# Shaping a minibinder against a Serratia winged helix-turn-helix protein

The target is a winged helix-turn-helix domain-containing protein from Serratia, possibly just one domain of it.

Target sequence: MRFLINNRIIFDEDNSTLELAEENLEPVTLTTIANRLLALLVKNNGILISRDFIFSTVWDDHGKTASNSNLNNYIASLRRTFAGLGENEILVTVPRQGFMFTADSIHSVADNMTQDESVPAAPLPVRRRCDAILPKEGANKFLI

The starting design is a 74-residue minibinder: NPPKLPMTEADLMAIQMAWKAIREYSNGLGLLSDAVRAYNKIKGMEKRSDVPPDLKRLIRRIARKVAEARAAAQ

A model of the two together, with the target as the first chain:
């Protein structure tokens, strides 16, 4: 799946790349984890995604475990990458709660149309409250 | 009134809904009146000390987009 972000940045989820659509610059290649994290955020543009939901979706569902430090490092890396592409406000941190992608527009390159998934599918941030907030885990806890 | 610590879920939801409403209007999928109403619920939150800086910036972005949309509709 390919996404045109703010009519300027192409995110290619299948190839794990970010690049400027109109510039002759080399694409940035993302790690597998960074690619999953960005895909989750882009597909939920404008919705706060809780830290626990991110852990579940990006790591646990793939047989991996992460700490709060791991997540913070990947978020910081994504911020630096987008800053290098000229987007300094696109990723919103809500301390202790989670992160939200805030692109002005996201389009699937394949259809040239606004995607329905840009409409929140109500994956409730309920996880922030009722999740397994529980596992204060050695490596975790945002509560945070 | 004492500050809320942390910012409430209702506050966050209102910000998300305002962002959604102005984006939907901009994409031809929503009404300007809905975007204005949603923004009016969050107007002024950018001045609160309990609102994280990133959300203050987002509220200001929303305010600009709503103002531009209202001007264009005149």
């Amino acid at each position: 799946m390919r996404f045109l972000i703010n009519n300027r940045i192409i995110f290619d989820e299948d190839n794990s790349t970010l690049e400027l659509a109109e510039e002759n610059l080399e694409p940035v290649t993302l790690t597998t984890i960074a690619n999953r994290l960005l895909a989750l955020l882009v597909k939920n543009n404008g919705i706060l995604i809780s830290r626990d939901f991110i852990f579940s979706t990006v790591w646990d569902d793939h047989g991996k475990t992460a700490s709060n430090s791991n997540l913070n490092n990947y978020i910081a890396s994504l911020r630096r990458t987008f800053a290098g592409l000229g987007e300094n406000e696109i990723l919103v941190t809500v301390p202790r709660q989670g992160f939200m992608f805030t692109a002005d527009s996201i389009h699937s390159v394949a259809d040239n149309m606004t995607q329905d998934e840009s409409v929140p599918a109500a994956p409730l941030p309920v996880r922030r409250r009722c999740d397994a907030i529980l596992p204060k885990e050695g490596a975790n806890k945002f509560l945070i | 009134n004492p500050p809320k610590l942390p910012m409430t879920e209702a506050d966050l939801m209102a910000i998300q809904m305002a962002w959604k409403a102005i984006r939907e209007y901009s994409n031809g999928l929503g009404l300007l009146s809905d975007a204005v109403r949603a923004y009016n619920k969050i107007k002024g939150m950018e001045k609160r000390s309990d609102v994280p800086p990133d959300l203050k910036r987002l509220i200001r972005r929303i305010a600009r987009k709503v103002a531009e949309a209202r001007a264009a509709a005149q």

The site on the target includes the strand residues Val92, Val94 and Met100, the loop residues Leu48, Glu89, Thr102 and Asp104, and Arg79 on a helix. The binder meets this mixture of nonpolar and polar groups mainly with helices 1 and 3. All structures and binding effects described here are computed, not measured. Each mutant is made from, and compared with, the current lead, meaning the best design so far.

## 1. R61Q

The edit R61Q, in helix 3, is expected to hurt. Arg61 forms a salt bridge with target Asp104 and hydrogen bonds to Thr102 and to the backbones of Glu89 and Thr102. Glutamine only brushes Glu89, and the binder shifts. A shorter, neutral side chain probably cannot hold this network together.

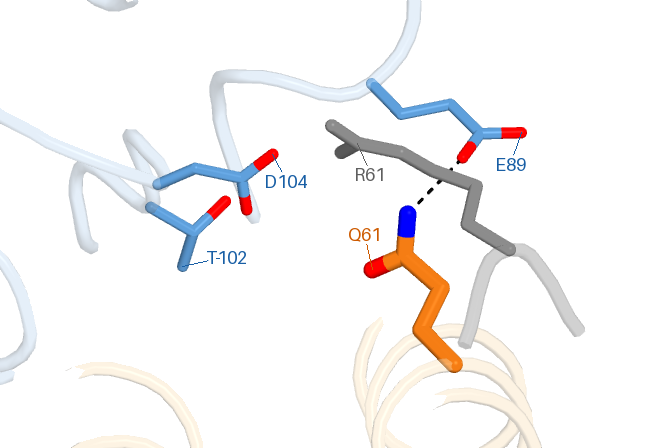
R61Q, with the old side chain in gray, the new one in orange, and target Glu89, Thr102 and Asp104 in blue. In every panel, a dashed line is a polar contact in that particular model; only those that persist from model to model count as bonds in the text.

## 2. S26L and L29K

With S26L in helix 1 and L29K in a loop, the mutant is predicted to bind better and becomes the current lead. Neither position makes lasting contact with the target before or after, and binder Trp19 stops touching target Ala103. The contacts do not explain the gain, and neither edit can be credited alone.

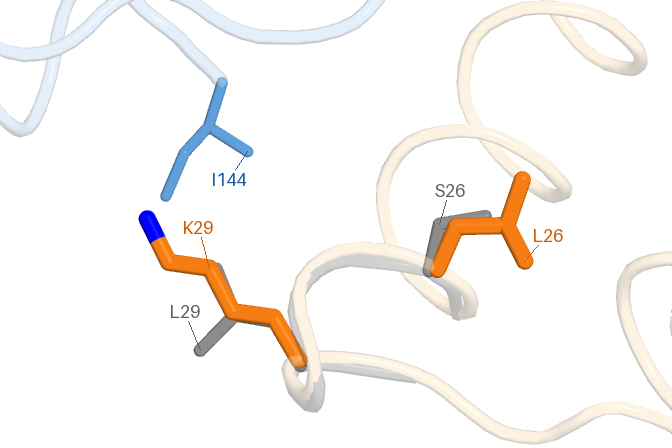
S26L and L29K with target Ile144, the old binder overlaid on the new pose.

## 3. R23S and L55M

The modelled interaction gets weaker when R23S in helix 1 is paired with L55M in helix 3. Serine gives up the contact of Arg23 with target Asp104. Methionine keeps leucine's partners, target Val92 and Val94, and also reaches Met100, while the binder shifts. Either the lost contact or the longer, more flexible side chain could be responsible.

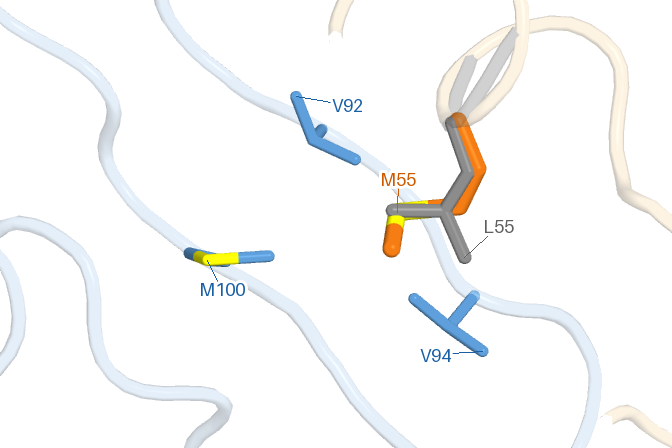
L55M with target Val92, Val94 and Met100, the old binder overlaid on the new pose.

## 4. Q16H

Q16H, in helix 1, is expected to hurt badly. Gln16 rests against target Met100, whereas histidine hydrogen bonds to the Gly46 backbone and leans on Pro125. The binder moves and gains other contacts, including a salt bridge from its Glu9 to target Arg128. The rigid, polar ring may fit only in a less favorable arrangement.

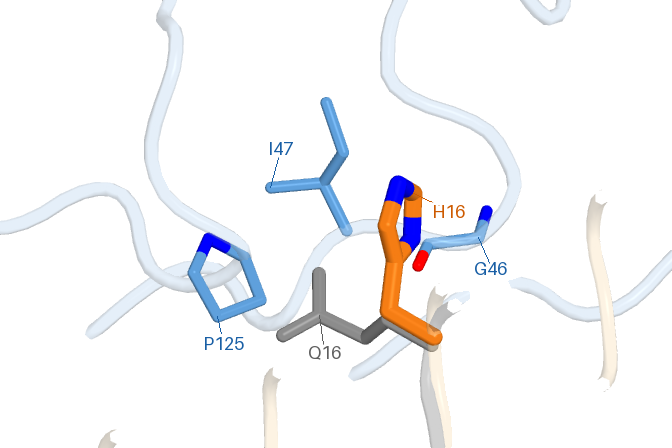
Q16H with target Gly46, Ile47 and Pro125, the old binder overlaid on the new pose.

## 5. R23H

The helix 1 mutant R23H is predicted to bind about as well as the current lead, and is not kept. Like arginine, histidine lies against target Asp104, and it adds a hydrogen bond there. That bond may do little more than replace one to water.

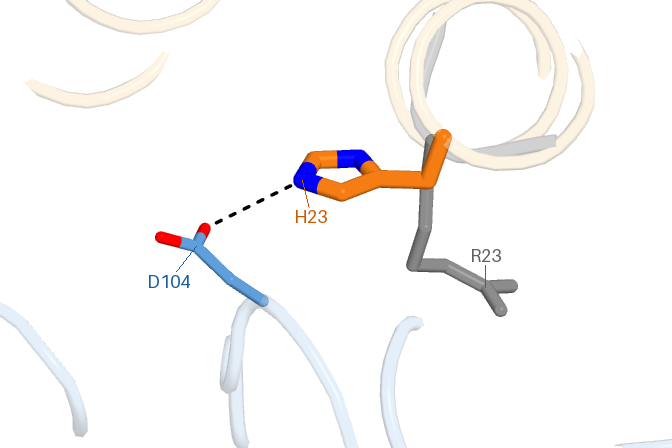
R23H with target Asp104, the old binder overlaid on the new pose.

## 6. L12N and K65R

Combining L12N in helix 1 with K65R in helix 3 makes the modelled interaction much weaker. Position 12 trades nonpolar contact with target Leu48 for a hydrogen bond to Gln97, and the binder shifts. Arg65 preserves the salt bridge to target Asp104. Losing the leucine looks the likelier cause, although the edits are not tested separately.

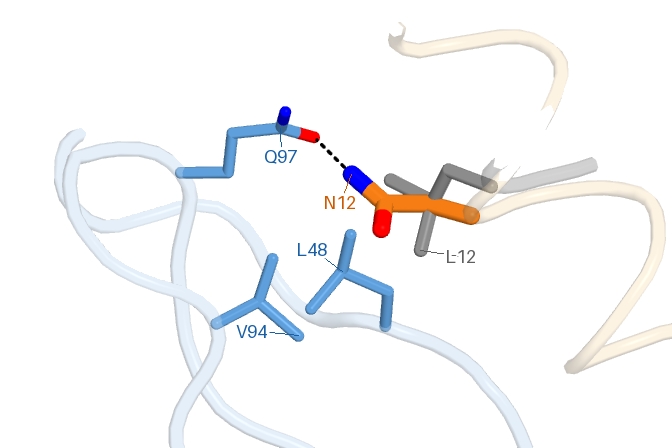
L12N with target Leu48, Val94 and Gln97.

## 7. Q16L

Q16L, in helix 1, is expected to help, and this mutant becomes the current lead. Where glutamine touches target Met100, leucine nestles against Leu48, Met100 and Pro125. These neighbors are all nonpolar, which probably explains why leucine suits them better than glutamine or histidine.

Other contacts adjust. Binder Met13 and Met17 now meet target Pro125, and binder Leu12 switches from target Leu48 to Val94. Meanwhile, binder Trp19 and Leu55 lose touch with target Asp104 and Val92, respectively.

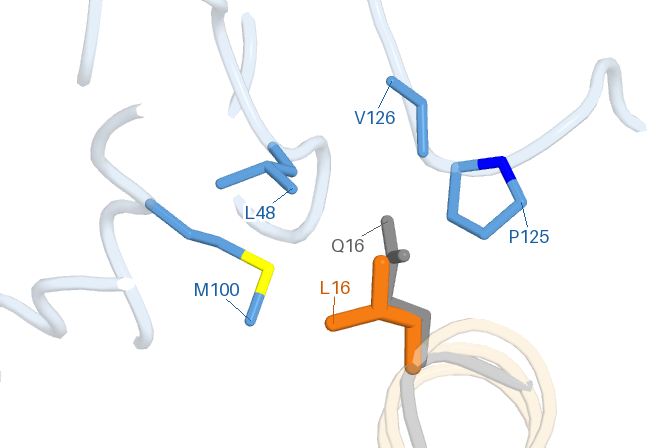
Q16L with target Leu48, Met100, Pro125 and Val126, the old binder overlaid on the new pose.

## 8. W19Y

With W19Y in helix 1, the design is predicted to bind worse. Tyrosine keeps tryptophan's contact with target Thr102, adds Gly46 and hydrogen bonds to the Ala103 backbone. However, binder Arg61 loses its salt bridges to target Glu89 and Asp104, and binder Met13 leaves target Pro125. These indirect losses may outweigh the local gains.

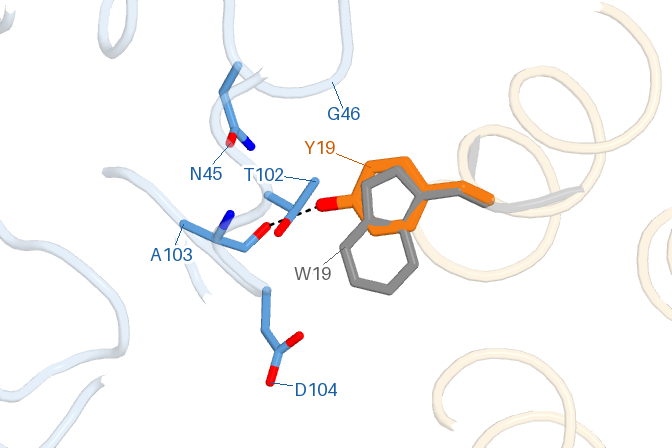
W19Y with target Gly46, Thr102, Ala103 and Asp104.

## 9. E9Y

E9Y, in helix 1, leaves the modelled interaction about the same and is not carried forward. A salt bridge to target Arg128 gives way to contact with Pro135. At target Glu89, binder Arg64 gains a salt bridge as binder Arg57 loses contact. The exchanges may roughly cancel.

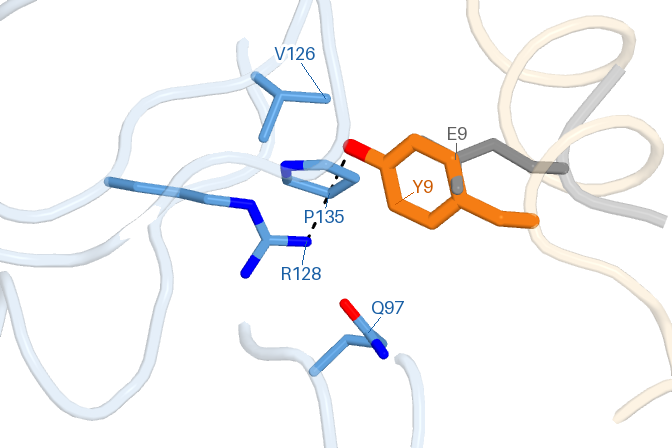
E9Y with target Gln97, Val126, Arg128 and Pro135.

## 10. R23N and R61I

Together, R23N in helix 1 and R61I in helix 3 are expected to hurt greatly. Arg23 only grazes the target in the current lead, and asparagine makes no lasting contact. Isoleucine cannot reproduce the polar bonds of Arg61 to target Glu89, Thr102 and Asp104. The binder shifts, and its Leu16 leaves target Leu48 and Met100. R61I is the likelier culprit, though R23N may contribute.

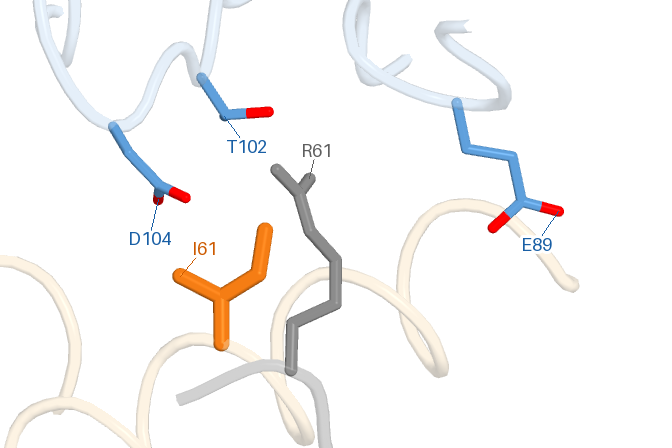
R61I with target Glu89, Thr102 and Asp104.

## 11. E24K and R61N

The mutant carrying E24K in helix 1 and R61N in helix 3 is predicted to bind far worse. Neither residue at position 24 engages the target consistently. Asn61 scarcely reaches target Glu89, and arginine's salt bridges and hydrogen bonds disappear. As with glutamine, polarity alone seems insufficient, although the charge reversal at position 24 could also matter.

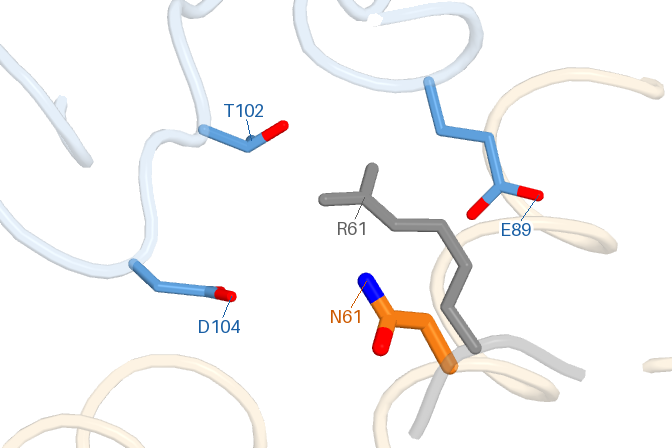
R61N with target Glu89, Thr102 and Asp104.

## 12. L12F and R23Y

The modelled interaction gets much weaker with L12F and R23Y, both in helix 1. Phe12 retains contact with target Val94 and adds Leu48, while Tyr23 settles against target Asp104, which arginine only skims. The binder moves, and its Leu16 loses target Leu48. The bulky rings may displace the helix, but their effects cannot be separated.

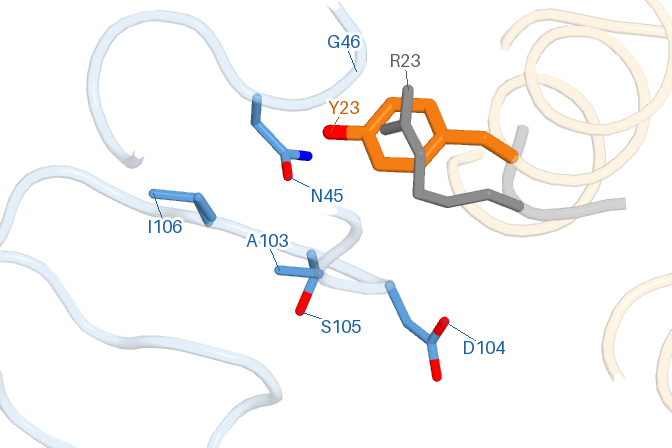
R23Y with target Asn45, Gly46, Ala103 and Asp104.

## 13. L5K

The loop edit L5K is expected to make little difference, and the current lead stands. Neither leucine nor lysine stays in contact with the target, which is consistent with this position tolerating very different chemistry.

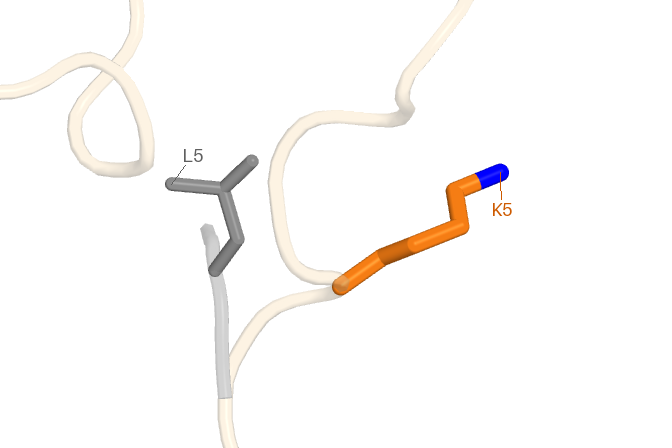
L5K, the old binder overlaid on the new pose, with no target residue near enough to draw.

## 14. R23K and K65Q

With R23K in helix 1 and K65Q in helix 3, predicted binding is about the same, and neither edit is kept. Lys23 replaces arginine's glancing contacts with a salt bridge to target Asp104, while position 65 goes from a salt bridge to a hydrogen bond with that residue. One positive partner may simply substitute for another.

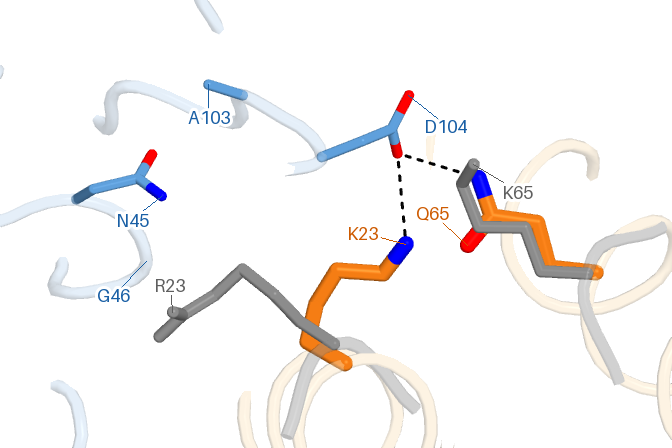
R23K and K65Q with target Asn45, Gly46, Ala103 and Asp104.

## 15. N27M

N27M, in helix 1, is expected neither to help nor to hurt, and is set aside. Asparagine's hydrogen bond to the backbone of target Asp104 is lost, and methionine only brushes Glu117. That bond therefore appears dispensable.

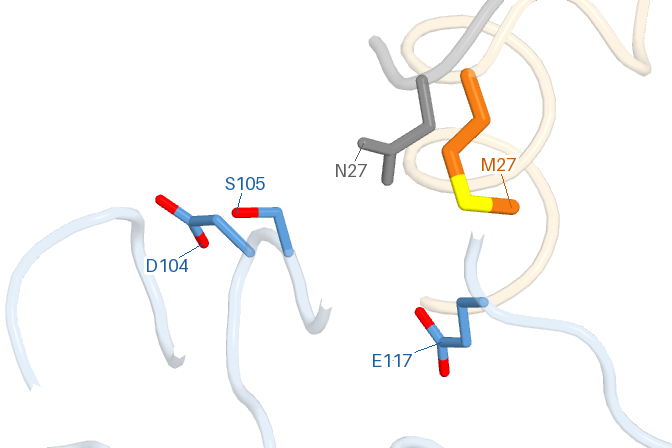
N27M with target Asp104, Ser105 and Glu117.

## 16. L55F

The helix 3 mutant L55F is predicted to bind far worse. Leucine sits against target Val94, and phenylalanine touches both Val92 and Val94, so the contacts alone do not explain the drop. Together with the earlier methionine mutant, which also carried R23S, this suggests that the strand surface suits leucine's compact shape better than a side chain with more reach.

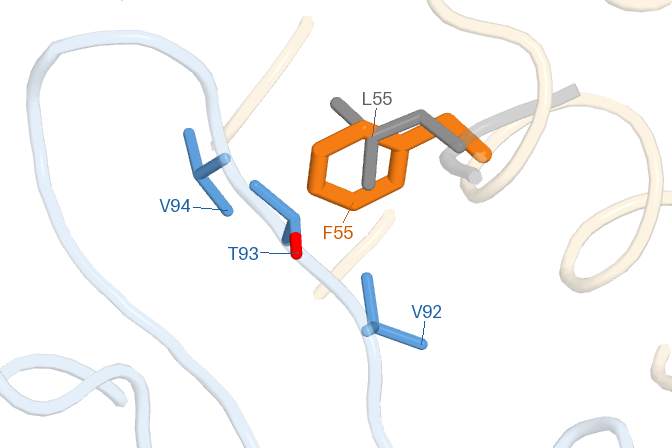
L55F with target Val92, Thr93 and Val94.

## 17. N27R

The modelled interaction is essentially unchanged by N27R in helix 1, so Asn27 stays. Arginine exchanges the hydrogen bond to the target's Asp104 backbone for salt bridges to Asp116 and Glu117, and binder Arg23 takes over the backbone bond. The new charge pairs may only repay the cost of shedding water.

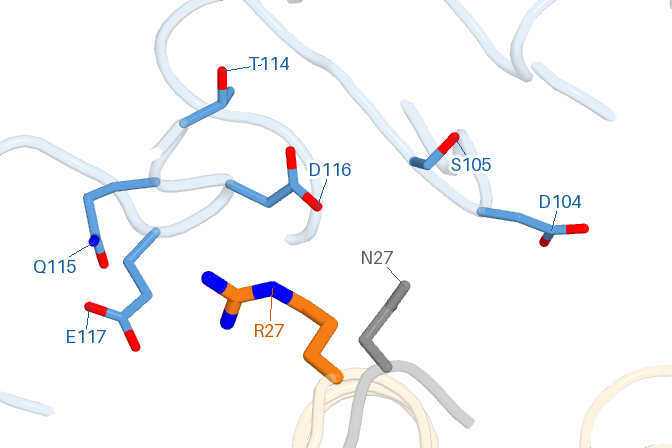
N27R with target Asp104, Asp116 and Glu117.

## 18. K4R and R61Y

Pairing K4R in a loop with R61Y in helix 3 is expected to hurt severely. Position 4 has no lasting target contact either way. Tyr61 lies against target Met100 and Thr102 but makes none of arginine's polar bonds, and the binder adopts a different pose. Losing Arg61 is again the probable cause, though this mutant does not isolate it.

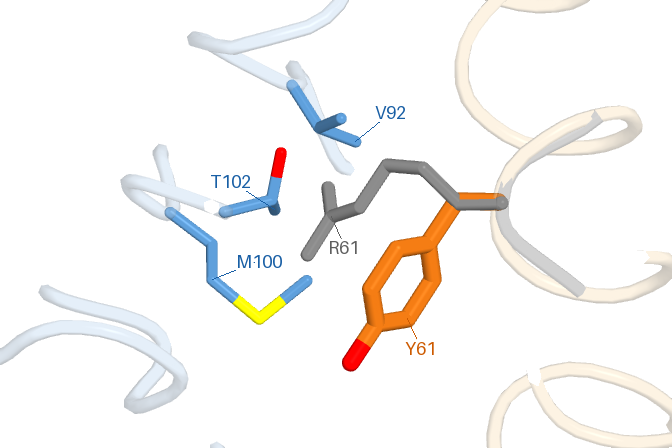
R61Y with target Val92, Met100 and Thr102, the old binder overlaid on the new pose.

## The final design

The best design is mutant 7, which carries Q16L, S26L and L29K. It is predicted to bind far better than the starting design, and its interface is modelled with confidence.

Final sequence: NPPKLPMTEADLMAILMAWKAIREYLNGKGLLSDAVRAYNKIKGMEKRSDVPPDLKRLIRRIARKVAEARAAAQ

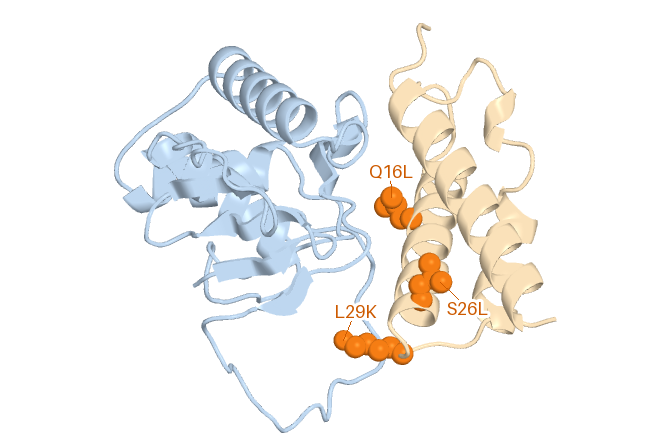
The final complex, with the target in pale blue, the binder in pale orange, and side chains that differ from the start as orange spheres.

## What this target wants from a binder

On helix 3, the predictions favor arginine at position 61, whose long, charged side chain links target Glu89, Thr102 and Asp104. Every mutant lacking it fares worse, although only R61Q tests the loss alone. They also favor leucine at position 55, against target Val94. Binder Asp54 pairs with target Arg79, but its importance is untested.

On helix 1, the predictions favor leucine at position 16, among target Leu48, Met100 and Pro125, and tryptophan at position 19, against target Thr102. Keeping binder Leu12 and adopting Leu26 with loop residue Lys29 are supported only by paired edits. Binder positions 5, 9, 23, 27 and 65 accept at least some changes, the last alongside a possibly compensating edit.

The predictions argue against histidine at 16, tyrosine at 19 and phenylalanine at 55, even though each makes new contacts. They favor preserving the nonpolar fit around binder Leu16 and the polar network of binder Arg61 over adding contacts that disturb either.